A minibinder against peptide deformylase

The target is bacterial peptide deformylase: MALLHVIKYGHPTLRMVAAPYEREEVEEEFINDMLETMYTEDGVGLAAPQVNVSKRLIVCSDRENEYVIFNPKIIATSENTQSDMEGCLSLPGLHANVGRYDKVIVVGKDAEWRDIEVKASGLMAVVFQHEIDHLNGTLYIDRADLATLAWTDAAVVDPALREQPTTIEMVQQIYRQKYHPNSHALVFEKNFT

The starting binder is: MRRSRRSRERREKYRRIFLEKLKDYLTDEEYEAFIEQFRRSFSALIFALFDYRKDGKRFYLYF

The predicted pose of the binder on its target:
Amino acid sequence: MALLHVIKYGHPTLRMVAAPYEREEVEEEFINDMLETMYTEDGVGLAAPQVNVSKRLIVCSDRENEYVIFNPKIIATSENTQSDMEGCLSLPGLHANVGRYDKVIVVGKDAEWRDIEVKASGLMAVVFQHEIDHLNGTLYIDRADLATLAWTDAAVVDPALREQPTTIEMVQQIYRQKYHPNSHALVFEKNFT
Amino acid sequence: MRRSRRSRERREKYRRIFLEKLKDYLTDEEYEAFIEQFRRSFSALIFALFDYRKDGKRFYLYF
């Protein structure tokens, strides 16, 4: 097992629509690497695009349950929503409040390529929606209440920013300098064709 | 190793690591109160800590 590199906001792969998996593409070592990366980074979810693989795989865990889902799809949602603070391993130090359905039903293939159906509520419902968005090139900041966008856990970026409100423009500027100092091919905005 | 046993062992390992990390953010009294309140459900513990962060303590999870 090896830790995978988590790409950061600005990397073009985060804005792509991920391709479906076929059974023949499933690699046990990659599943385990995804899970170890998620856990080691203190994550409750990770999508394959975040490790520069534009394919439809998510892994999720609240430490009580652990999910590996290929080609995940939400087939049902509640009417009610919840608004909770979200962060992303691809947007270090940054959080905002995001409205999500409070219950979802997710279907897909598990690690053994069996059909699965997961009924989720609370934290796991939020996590599933967040990770599935990554497969469609959507980041939580695209849905967030931007008035709540802040450097809540800024130590990994710049300790002077801790708890300071911010804007998407400032975030892009900081991440360009910190994570992409030599790149000319960044994609921050979702591109619709 | 069978997937279900590996998954259980992985979850148990990272639950333990999570709880040790949590001690960096809570007083001993707060830690004991959270552990006792949520002894039956680790998922409920994580979700409650998300709300607890909003009330002035900082323990951040990433999605």

All structures and binding effects described here are computed rather than measured.

1. The first trial is S41G/F47L/F50M/D51V. In the starting binder, S41 grazes target E64, F47 rests on target L123, F50 lies against target D84 and M85, and D51 has no lasting partner. The variant is a comparable predicted binder, so the starting design remains the parent sequence. L47 still meets target L123 and M50 keeps target M85, while G41 and V51 add nothing, suggesting that neither aromatic ring is essential.

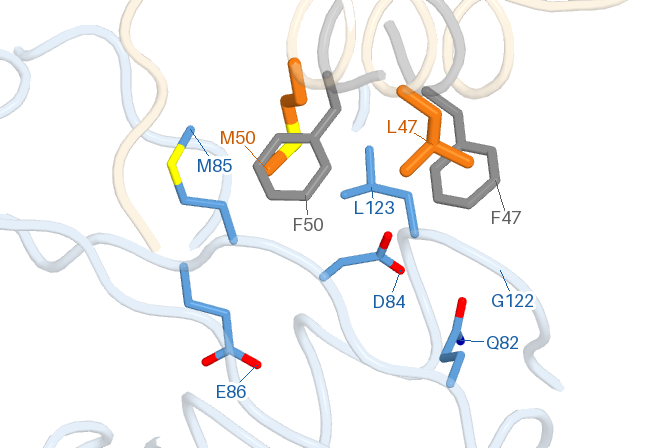
F47L and F50M near target D84, M85 and L123, with old side chains gray, new ones orange and target residues blue. Only one of the repeated predictions is pictured each time, with dashes for its possible hydrogen bonds; the text goes by what most predictions agree on, which may be fewer bonds.

2. R6Q/R10Q/I46P/F47Y alters two helices. Binder R6 touches target N32, and R10 lies along target L35 and Y39 while forming a salt bridge with E66. Binder I46 contacts target D62, R63 and L123, the last shared with binder F47. A far poorer predicted binder results, with no reliable placement on the target. Proline probably disrupts the third helix, and glutamine cannot keep the salt bridge, but these effects are not separated.

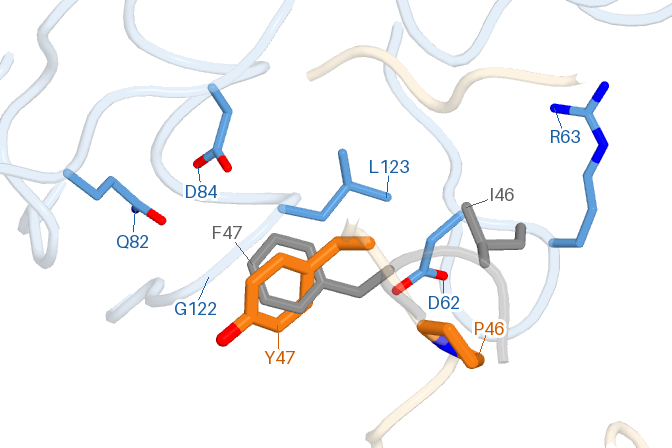
F47Y and I46P, laid onto the parent's pose, near target D62, R63, D84 and L123.

3. In K13P/R15K/K21L/Y60V, the original K13 brushes target E36, R15 hydrogen-bonds to the backbone of target R63, K21 pairs with target D42, and Y60 contacts target M85, H95, T152 and D153. This is a much poorer predicted binder, and its bound position is uncertain. Proline within the first helix is a plausible cause, although the other substitutions may contribute.

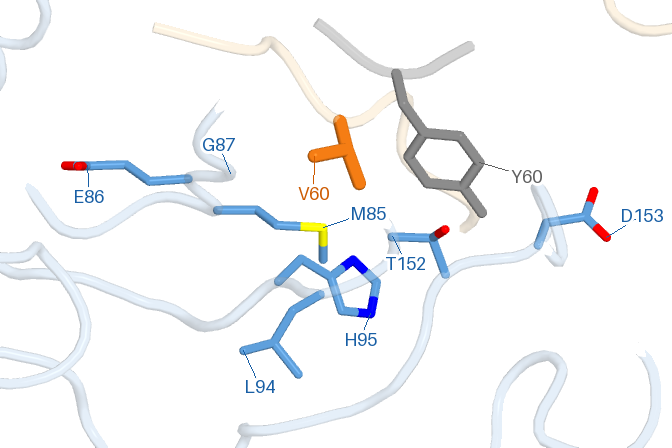
Y60V beside target M85, H95, T152 and D153.

4. K21E/S41R/R58Q/Y60F replaces the binder's salt-bridge partners for target D42 and E163, K21 and R58 respectively, along with S41 near target E64 and Y60, which hydrogen-bonds to the backbone of target T152. The combination makes a poorer predicted binder. E21 now puts negative charge beside target D42, Q58 loses its salt bridge, F60 lacks the bonding hydroxyl, and R41 finds no partner. Charge repulsion and lost polar contacts may share the blame.

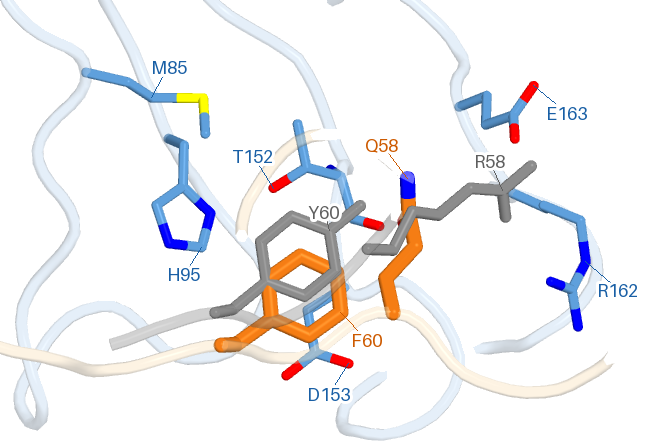
Y60F and R58Q near target H95, T152, D153 and E163.

5. F42M changes a third-helix residue that leans on target R63 and hydrogen-bonds through its backbone to target E64. The variant is a better predicted binder and becomes the parent sequence. M42 preserves the hydrogen bond and now lies against target E64, while binder S43 gains contact with target L123. Flexible methionine may fit this target loop more easily than a rigid ring.

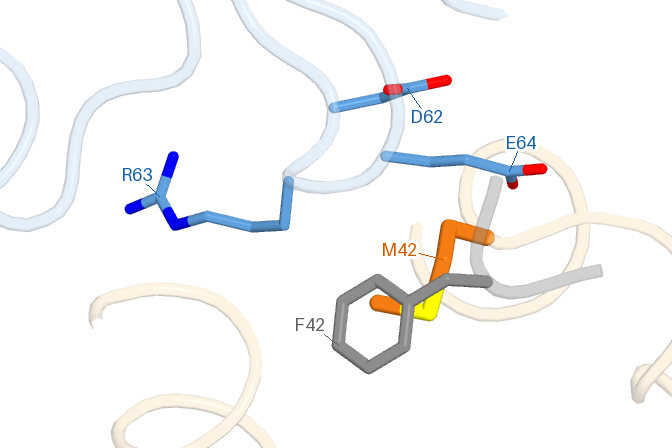
F42M beside target D62, R63 and E64.

6. Next comes Y14L/R15Y/F47L/K57Q. Binder Y14 hydrogen-bonds to target E36 and rests against Y39, and binder R15 meets target R63. F47 covers target D84, G122, L123 and V126, while K57 skims target R162. The outcome is a far poorer predicted binder, without a dependable bound arrangement. Because F47L is tolerated in trial 1, suspicion falls on the first helix, where leucine cannot reproduce Y14's hydrogen bond and tyrosine removes R15's charge.

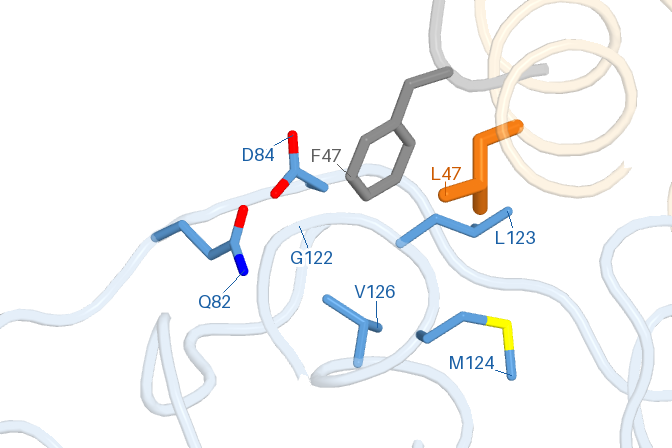
F47L, laid onto the parent's pose, near target D84, G122, L123 and V126.

7. Y14V/M42K/R58L/Y62M involves Y14, against target E36 and Y39; M42, against target E64; and R58, now only fleetingly near target M85 and E163. Binder Y62 lies along target G87, C88 and L89 and hydrogen-bonds to target D42, V44, G93 and D153. This variant is a much poorer predicted binder and cannot be placed with confidence. Removing both tyrosines plausibly weakens widely separated anchors, though no substitution is isolated.

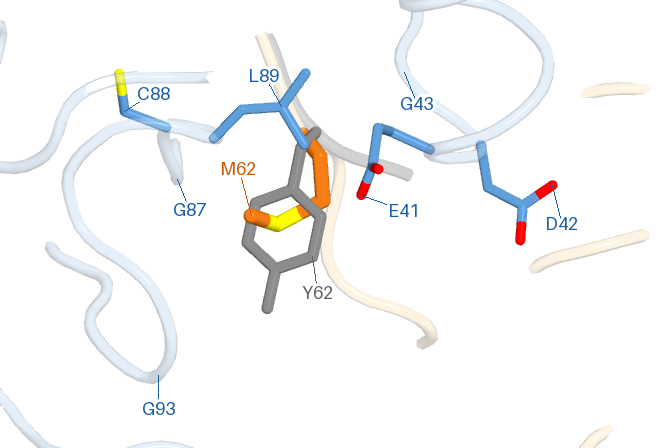
Y62M near target D42, G87, C88, L89 and G93.

8. L61M alters a residue in the binder's tail that contacts target D42 and V44. As a predicted binder it is about equal to the parent sequence, which stays. M61 retains target V44, suggesting that either hydrophobic side chain serves here.

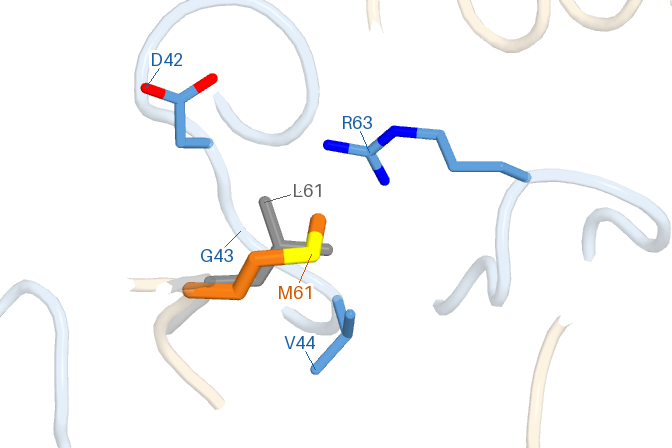
L61M beside target D42, G43 and V44.

9. R11I/F38Y/L61M/F63L combines that substitution with others. Binder R11 touches target N65 and E66 and hydrogen-bonds to the E64 backbone, while binder F38 has no persistent contact. F63 sits among target V44, E86, L123, V126, V127 and H130. The result is a better predicted binder, and all four substitutions are carried forward. I11 runs along target R63 through E66, Y38 remains unengaged, and M61 keeps target V44. The smaller L63 retains target V44, E86 and H130 and a backbone hydrogen bond to G87. Isoleucine's fit against the loop may help, but the gain belongs to the set.

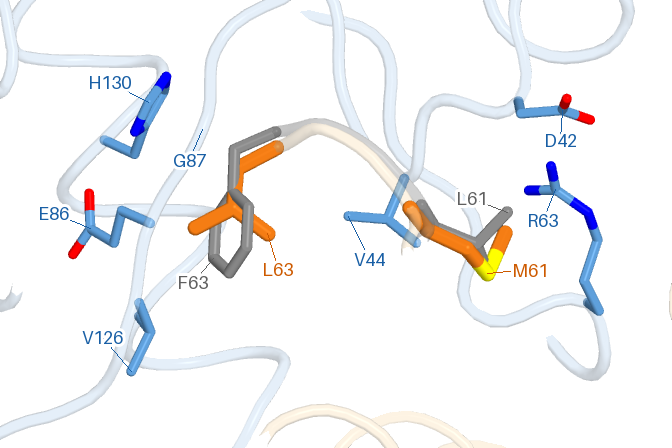
F63L and L61M near target V44, E86, G87 and H130.

10. R10K/F18H/S43A/F47L changes R10, the salt-bridge partner of target E66; F18, against target R63; S43, against target D62; and F47, on the patch around target L123. It yields a far poorer predicted binder with no trustworthy pose. Lysine keeps the charge but may lack arginine's reach and hydrogen-bonding geometry. The changes at binder positions 18 and 43 could matter just as much.

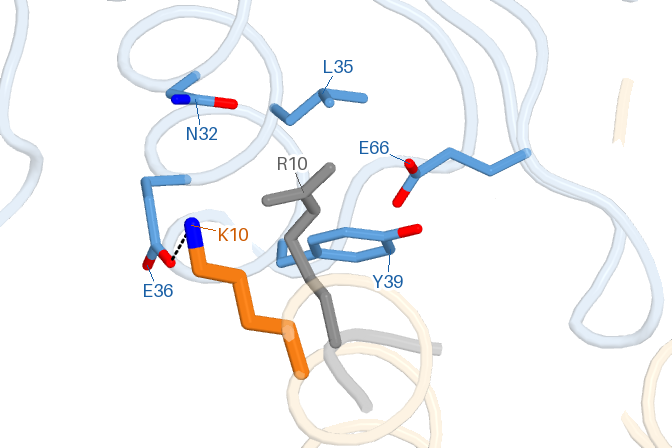
R10K near target L35, Y39 and E66.

11. D51Q neutralizes a third-helix residue that has no stable contact with the target. The variant is neither a better nor a poorer predicted binder and is not kept. Q51 only brushes target D84, apparently too lightly to matter.

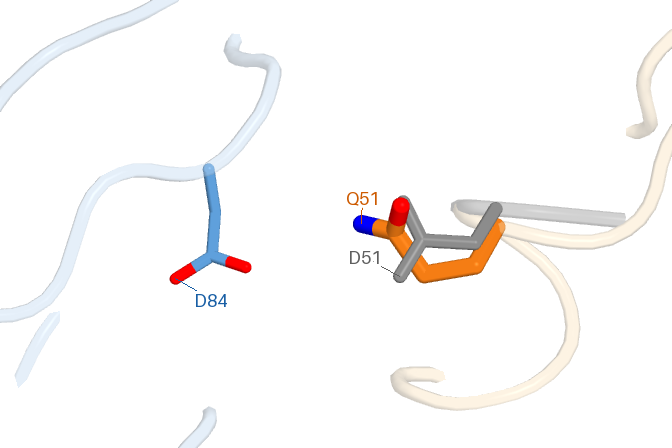
D51Q beside target D84.

12. R15D reverses the charge of a binder residue that lies against target R63 and hydrogen-bonds to its backbone. This alone produces a far poorer predicted binder. D15 scarcely reaches target R63, and binder I11 and M42 lose interactions with target E64. Aspartate is short, cannot donate that hydrogen bond, and is probably repelled by the loop's acidic residues.

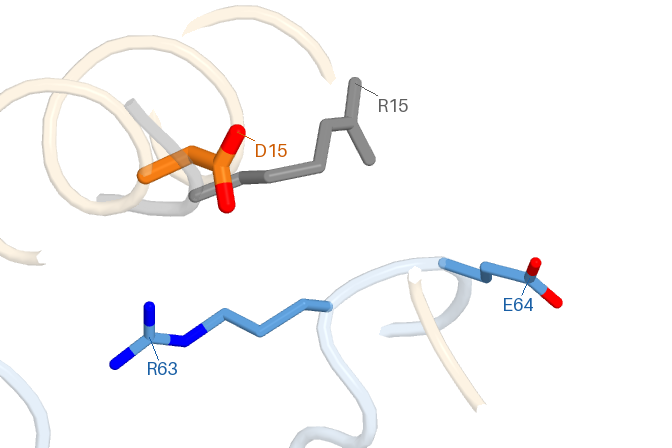
R15D beside target R63 and E64.

13. In F47H/D51Q/R58T/Y60G, the outgoing F47 covers target Q82, D84, G122, L123 and V126, and D51 is unengaged. R58 touches target M85, and Y60 touches target H95. A better predicted binder emerges and becomes the parent sequence. H47 hydrogen-bonds to target D84 and the L123 backbone, and Q51 also bonds to target D84, while T58 and G60 make only glancing contacts. Polar partners for this aspartate plausibly explain the gain. Since D51Q alone changes little, any benefit from it seems to depend on the accompanying substitutions.

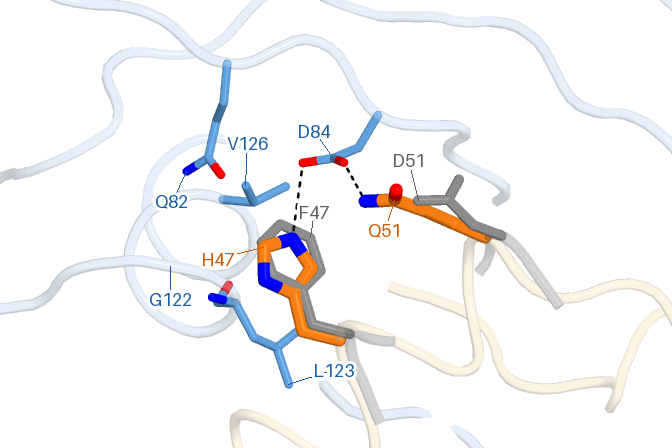
F47H and D51Q near target D84, G122 and L123.

14. S4T adds a methyl group near the binder's N-terminus, where serine has no steady partner. It gives an equivalent predicted binder, leaving the parent sequence unchanged. T4 is likewise unengaged, which probably explains the indifference.

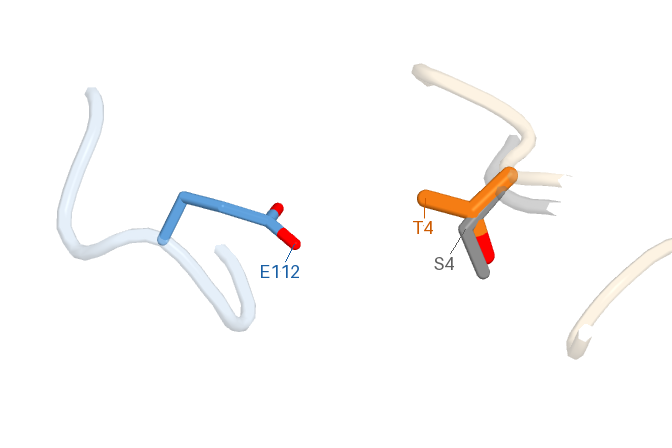
S4T with target E112.

15. R3N/H47L/M61I/L63F replaces R3, which hydrogen-bonds to target E64 and N65; H47, bonded to target D84 and L123; M61, loosely near target V44; and L63, against target V44, E86 and H130. The variant is a similar predicted binder and is not adopted. N3 and L47 lose those hydrogen bonds, but I61 gains a backbone bond to target H95, and F63 reaches target L123, V126 and V127. Gains and losses may cancel.

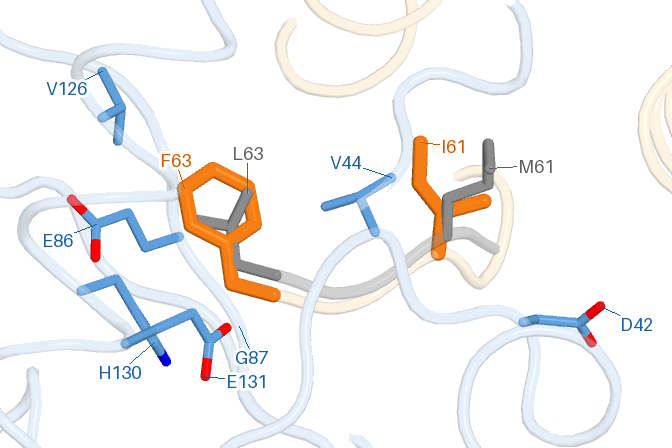
L63F and M61I near target V44, E86, V126 and H130.

The best design comes from trial 13 and carries R11I/F38Y/F42M/F47H/D51Q/R58T/Y60G/L61M/F63L. It is a far better predicted binder than the start, with a confidently modelled interface.

Its sequence is: MRRSRRSRERIEKYRRIFLEKLKDYLTDEEYEAFIEQYRRSMSALIHALFQYRKDGKTFGMYL

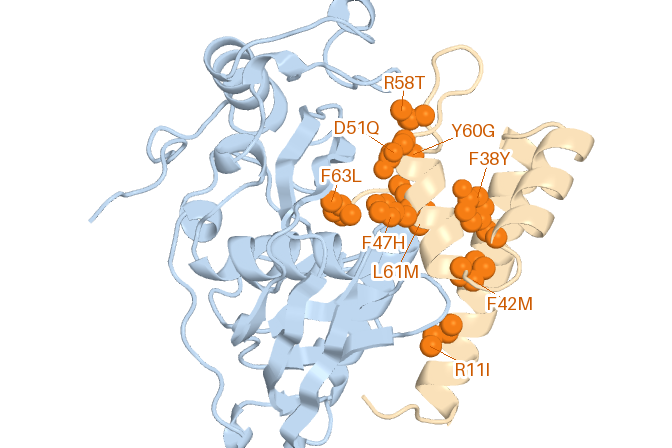
The final complex, with the target pale blue, the binder pale orange and side chains that differ from the start as orange spheres.

The predictions favor a binder whose first helix offers R10 to target E66, Y14 to target E36 and Y39, R15 to the backbone of target R63, and K21 to target D42. Of these, only R15 is tested alone. Isoleucine suits binder position 11, against target R63 through E66.

On the third helix, they favor methionine at 42 beside target E64, with hydrophobic I46 and F50 against target L123. Hydrogen-bond donors at 47 and 51 suit target D84, although that evidence comes from combined substitutions and leucine at 47 is tolerated. In the tail, Y62 lies along target G87 through L89, and either leucine or phenylalanine at 63 fits beside target V44 and H130. Binder positions 4 and 61 accept conservative changes.

The clearest thing to avoid is aspartate at binder position 15. Helical prolines, an acidic residue facing target D42, and replacements of binder R10, Y14 or Y62 also appear only in poorer predicted binders, though always alongside other substitutions.